# Mutating a minibinder against the sulfurtransferase subunit TusD

The target was sulfurtransferase complex subunit TusD from Chloroflexota.

Target sequence: MRFSILVLESPYQRQAADSAYRFARAVLEKGHQIRGIFFYMNGVHNANKYQKPPGERNLGTLWTQLQQEHNLDFVACIAASTWRGMNEDLALPGFRIAGLGQLALMIQESDRLVTFGG

Starting binder sequence: QEEEEEEEAERQLEEVIKQPEPKGIFFVKDGEVKELQTPPPSSAFALLMAILREIASFASEEDREEFFKEFRALLRELRKKEQ

All structures and binding changes described here were computed predictions, with nothing measured at the bench.

## Variant 1: F26M

F26M, in the binder's strand, was predicted to diminish binding relative to the starting design, which remained the reference. Phe26 had rested against the target's Arg112 and Val114. Methionine kept the backbone hydrogen bonds to target Leu113 and Thr115 but lost Val114, and nearby bonds to target Asp111 and Arg112 also went. A flat ring probably covered this surface better than a flexible chain.

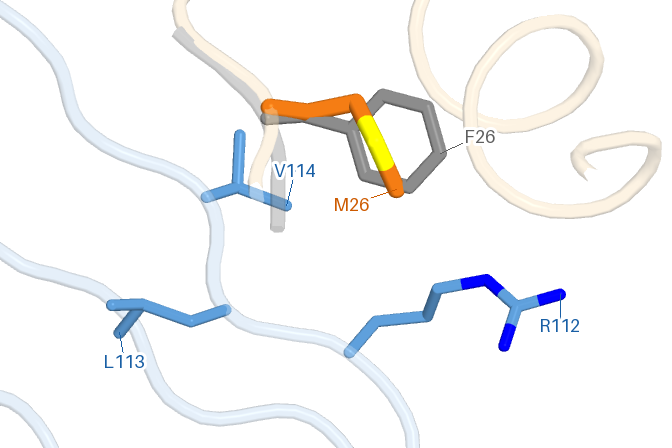
F26M beside target Arg112, Leu113 and Val114, with the old side chain gray, the new one orange and target residues blue. These views use one predicted model apiece and draw its polar contacts as dashes; the text follows the consensus of the predictions, so the two can differ.

## Variant 2: G24K and L48Y

Together, G24K and L48Y had a strongly negative predicted effect and were dropped. In the binder's strand, Lys24 preserved glycine's backbone bonds and added contact with target Arg112, bringing like charges together. In helix 2, Tyr48 still met target Ile107 but exchanged Leu103 for Ala104. Charge repulsion or a poorly fitting ring could each explain the loss.

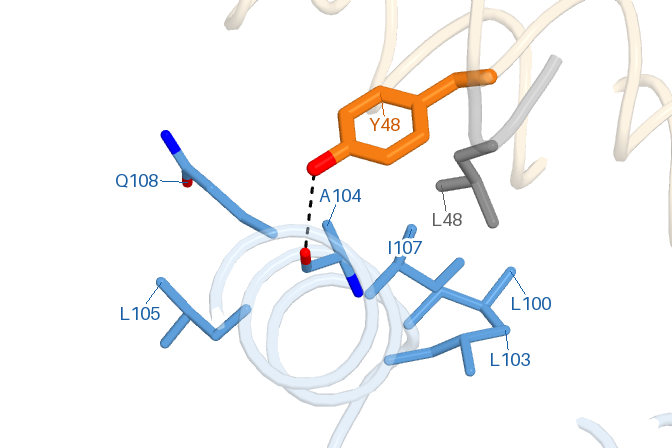
L48Y with target Leu100, Leu103, Ala104, Leu105, Ile107 and Gln108.

## Variant 3: A9L and L47V

The pair A9L and L47V was predicted to diminish binding, so the reference stood. In binder helix 1, Leu9 added target Phe23 to alanine's contact with Arg22, while binder Glu2 and Glu5 lost their hold on that arginine. The larger residue may have displaced the start of the helix. Val47, in helix 2, touched target Ile107 as leucine had, though its share of the effect was unknown.

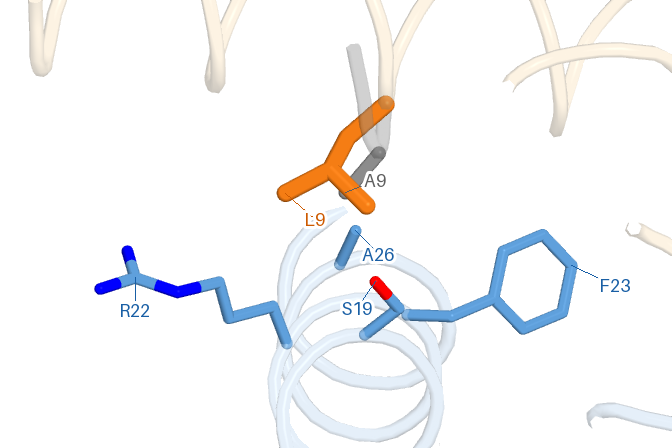
A9L with target Ser19, Arg22, Phe23 and Ala26.

## Variant 4: L13Y and D63E

The predicted effect of L13Y with D63E was negative, and neither was kept. Leu13, in binder helix 1, had nestled among target Phe3, Phe23, Ala26, Val27 and Lys30. Tyrosine gained a hydrogen bond to target His32 but gave up Phe3 and Ala26. In helix 3, Glu63 stayed against target Met41 without aspartate's salt bridge to Arg84. Both sites may have suited the shorter side chain.

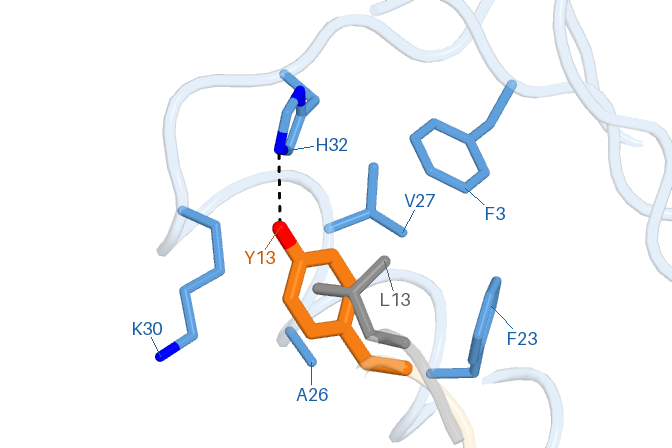
L13Y among target Phe3, Phe23, Ala26, Val27, Lys30 and His32.

## Variant 5: P22Q

P22Q left predicted binding essentially unchanged and was not adopted. This residue, in the loop before the binder's strand, hydrogen-bonded to target Arg112 through its backbone, which glutamine did as well as proline. The side chain appeared to matter little.

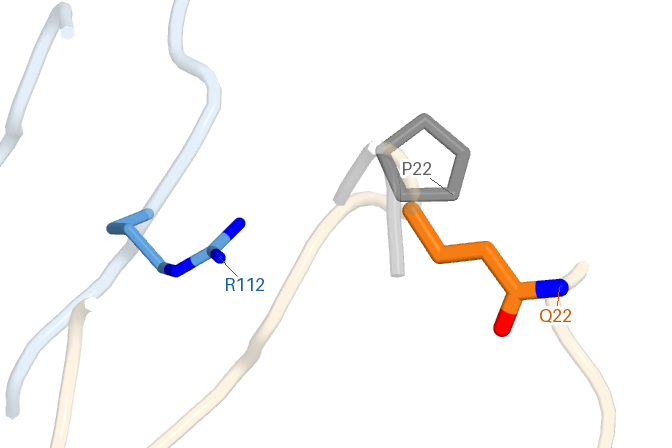
P22Q next to target Arg112.

## Variant 6: L47R and I51L

L47R and I51L, both in binder helix 2, were predicted to boost binding, and this variant became the reference. Arg47 retained leucine's contact with target Ile107 and hydrogen-bonded to its backbone, a bond that binder Lys23 lost. Arginine can do both because its polar tip sits on a hydrocarbon stem. Residue 51 shifted from target Ile107 and Leu113 to Leu6, and the binder's strand gained hydrogen bonds to target Thr115 and Gly118. The helix and strand may have seated better, but neither mutation could be credited alone.

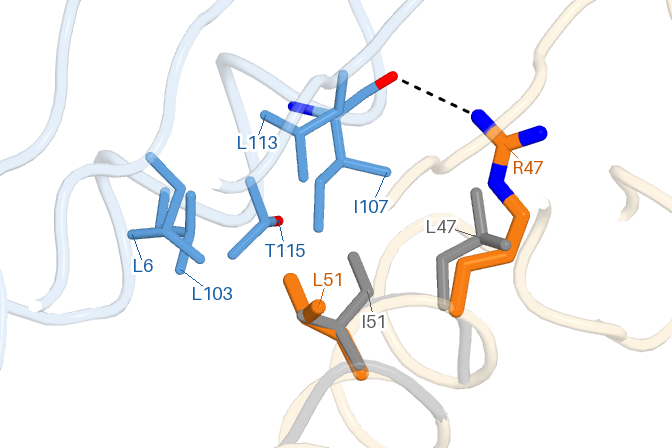
L47R and I51L with target Leu6, Leu103, Ile107, Leu113 and Thr115.

## Variant 7: L74H

With L74H, predicted binding diminished, and leucine was retained. Leu74, in binder helix 3, had lain against target Gly101, whereas histidine found no consistent partner. Glycine leaves room for a close nonpolar neighbor, a role that a polar ring probably filled poorly.

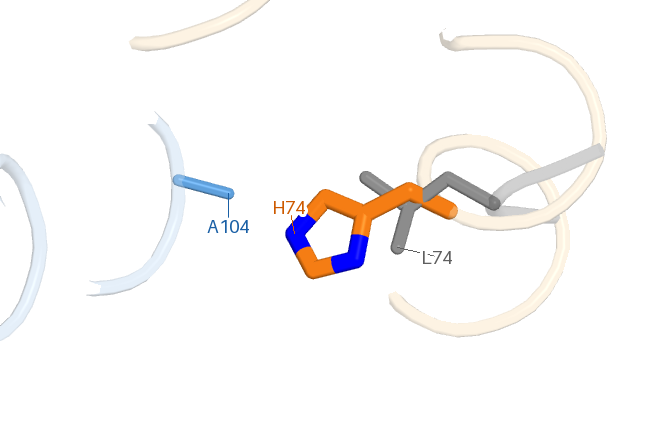
L74H near target Ala104, with the old binder laid onto the new pose.

## Variant 8: E21V and F58M

Combining E21V and F58M made no appreciable difference to predicted binding, so the reference was unchanged. Val21 kept the binder loop's backbone bond to target Arg112. In helix 2, Met58 held phenylalanine's contact with target Gly118 but lost Leu8. Gains elsewhere, including a salt bridge from binder Glu66 to target Arg84, may have offset that loss.

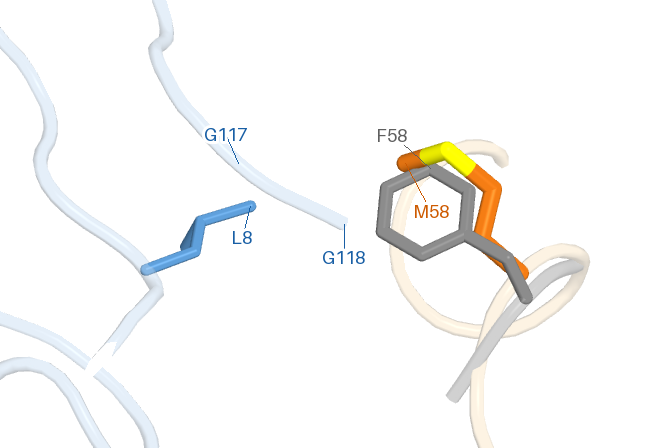
F58M with target Leu8, Gly117 and Gly118.

## Variant 9: I55M

I55M had a positive predicted effect and was carried into the reference. In the preceding reference, Ile55 of binder helix 2 had reached only target Leu8. Methionine kept that contact and extended to target Tyr40 and Met41. Its longer, unbranched chain seemed to fill this hydrophobic patch more completely, and no other mutation shared the credit.

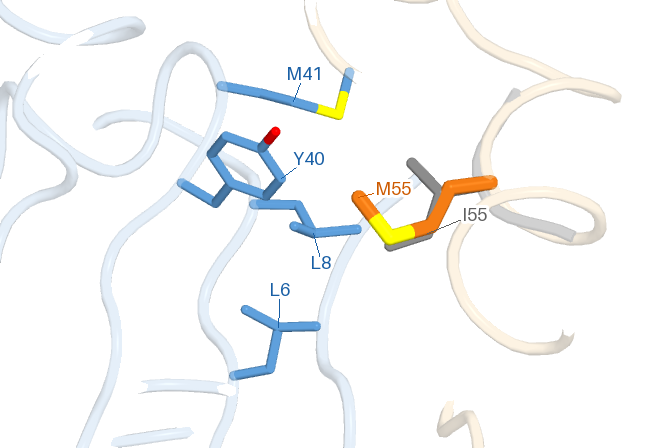
I55M with target Leu6, Leu8, Tyr40 and Met41.

## Variant 10: L74S

L74S was predicted to diminish binding sharply and was discarded. Leucine had sat against target Gly101, but serine only grazed Leu100 and Gly101. Nearby, binder Leu48 lost target Leu100, and binder Glu70 lost its hydrogen bond to target Tyr40. Taken with the histidine result, this suggested that nonpolar bulk at position 74 helped hold helix 3 and its surroundings in place.

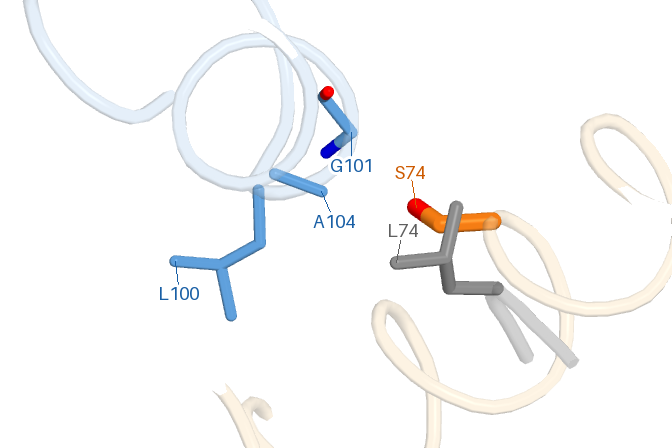
L74S with target Leu100, Gly101 and Ala104.

## Variant 11: E5P and E66M

E5P plus E66M boosted predicted binding, and both entered the reference. Pro5, early in binder helix 1, touched target Arg22 as glutamate had, although binder Glu2 lost its salt bridge there. In helix 3, Glu66 had only brushed target Ala79, while methionine settled against Tyr40, Ala79 and Ala80. Covering that largely nonpolar surface was a plausible source of the gain, but a contribution from proline could not be excluded.

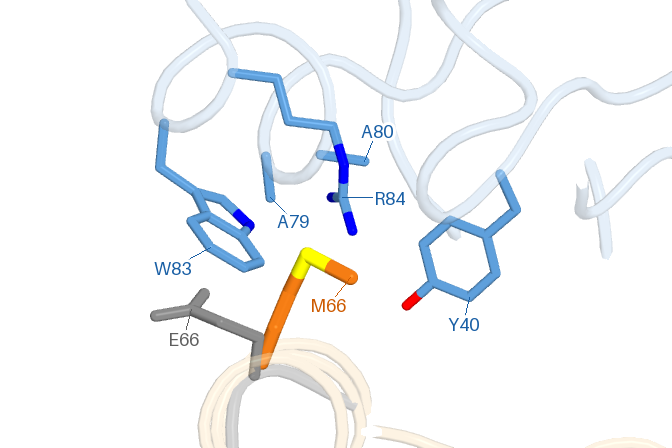
E66M with target Tyr40, Ala79, Ala80, Trp83 and Arg84.

## Variant 12: F71Y

The predicted effect of F71Y was neutral, and the reference kept phenylalanine. Either ring at this position in binder helix 3 made only marginal contact with target Leu100. The added hydroxyl found no target partner and apparently cost little.

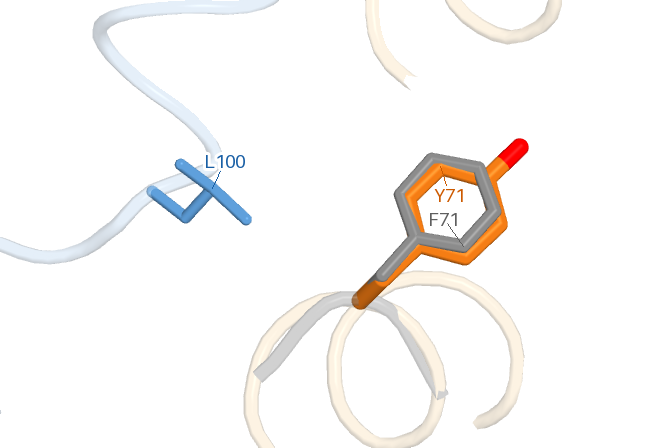
F71Y near target Leu100.

## Variant 13: F27Y and F67M

Predicted binding fell with F27Y and F67M, and both were set aside. Tyr27, in the binder's strand, still met target Thr115, and Met67, in helix 3, still met target Tyr40 and Met41. Since both kept the partners of the original phenylalanines, the contacts did not explain the decline.

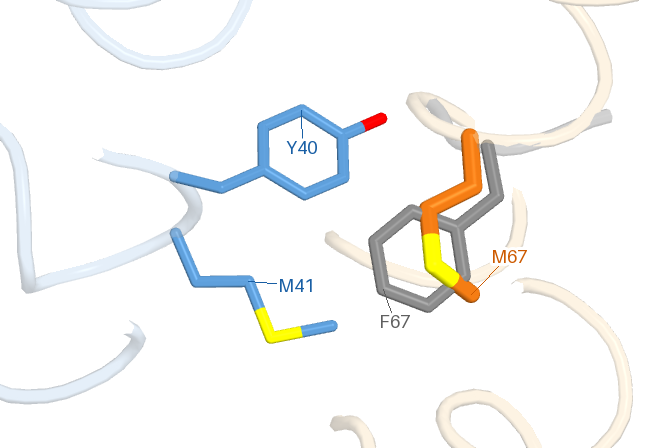
F67M with target Tyr40 and Met41.

## Variant 14: E10R and I25L

E10R with I25L produced no clear change in predicted binding and did not replace the reference. Glu10, in binder helix 1, had touched target Lys30 while sitting near the like charge of target Glu29. Arginine removed that repulsion but only skimmed target Ala26 and Glu29, and binder Glu14 formed a salt bridge to Lys30. In the strand, Leu25 kept isoleucine's contacts with target Ile107 and Leu113, consistent with a conservative swap.

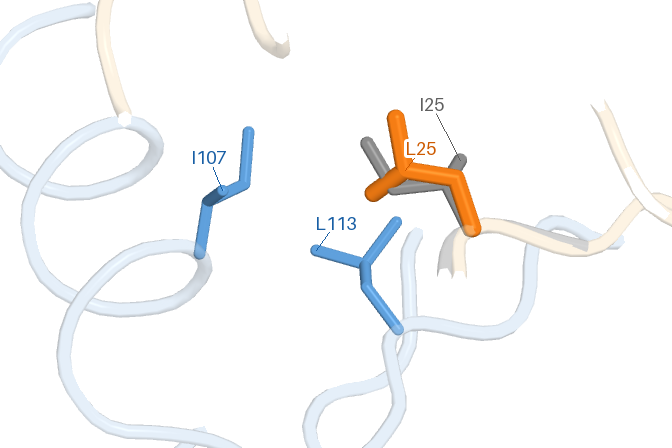
I25L with target Ile107 and Leu113.

## Variant 15: F58Y and A59L

For F58Y and A59L together, the predicted effect was strongly negative, so neither was retained. Phe58, at the end of binder helix 2, had touched target Leu8, Met41 and Gly118, but tyrosine kept only Gly118. In the following loop, Leu59 pressed against target Met41, which alanine had scarcely reached, and binder Met55 lost that contact. Losing Leu8 had been tolerated in the variant carrying Met58, so crowding around Met41 or an ill-placed hydroxyl seemed likelier explanations.

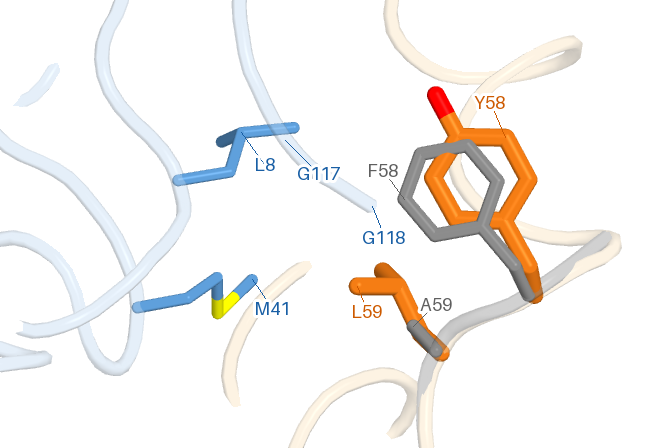
F58Y and A59L with target Leu8, Met41, Gly117 and Gly118.

## Variant 16: E10R and K29R

Predicted binding held steady with E10R and K29R, leaving the reference in place. Binder Arg10 again gave up target Lys30 for glancing contact with Ala26 and Glu29. In the binder's strand, Lys29 had no stable partner, and arginine merely approached target Gly117. Both positions appeared peripheral.

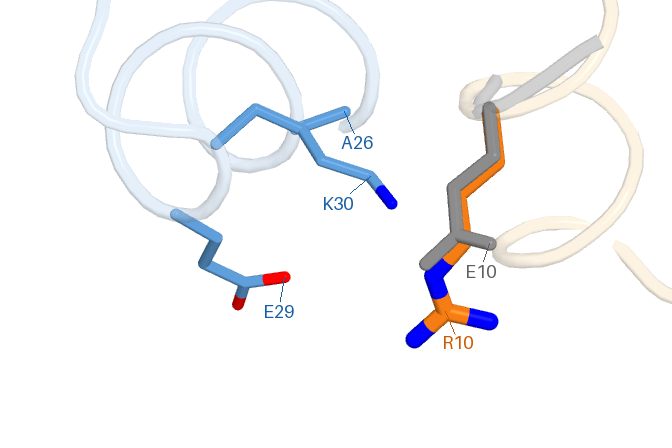
E10R with target Ala26, Glu29 and Lys30.

## The final design

The best design was variant 11, which carried E5P, L47R, I51L, I55M and E66M. Its interface was modelled with confidence, and its predicted binding was far better than that of the starting design.

Final binder sequence: QEEEPEEEAERQLEEVIKQPEPKGIFFVKDGEVKELQTPPPSSAFARLMALLREMASFASEEDREMFFKEFRALLRELRKKEQ

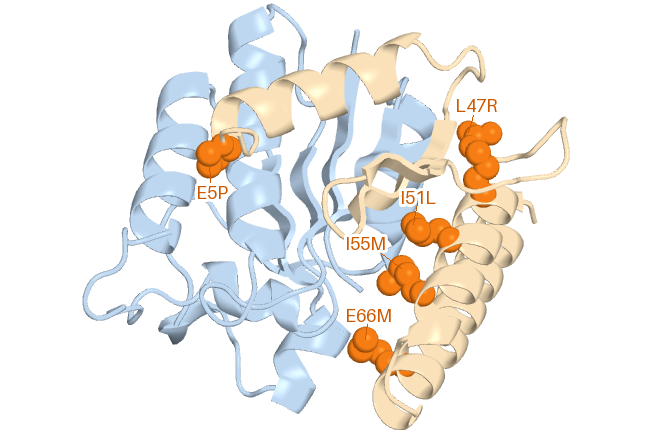
The final complex, with the target pale blue, the binder pale orange and side chains that differ from the start as orange spheres.

## What the predictions favored

The predictions favored a binder strand, residues 24 to 28, paired through its backbone with target Asp111 to Thr115, with Phe26 covering target Arg112 and Val114. Helix 1 anchored Leu13 among target Phe3, Phe23 and Val27. Helix 2 placed Leu48 against target Leu100, Leu103 and Ile107, and did better with Arg47 and Leu51 introduced together.

The clearest gain in coverage came around target Leu8, Tyr40, Met41, Ala79 and Ala80. Long, flexible, nonpolar side chains suited this surface: Met55 on its own evidence, and Met66 in combination with Pro5. Phe58 and Phe67 lay alongside them, while binder Asp63 formed a salt bridge to target Arg84 and binder Glu70 hydrogen-bonded to target Tyr40. Position 74 favored a hydrophobic residue such as leucine against target Gly101.

The predictions argued against polar residues at binder position 74 and against exchanging Phe26 for methionine. Tyrosine at 13, 27, 48 or 58 and leucine at 9 or 59 also warranted caution, though each was tested only alongside another mutation. The substitutions tried at binder positions 10, 21, 22, 25, 29 and 71 made little difference. Overall, the predictions favored preserving the strand pairing and extending nonpolar coverage where there was room for it.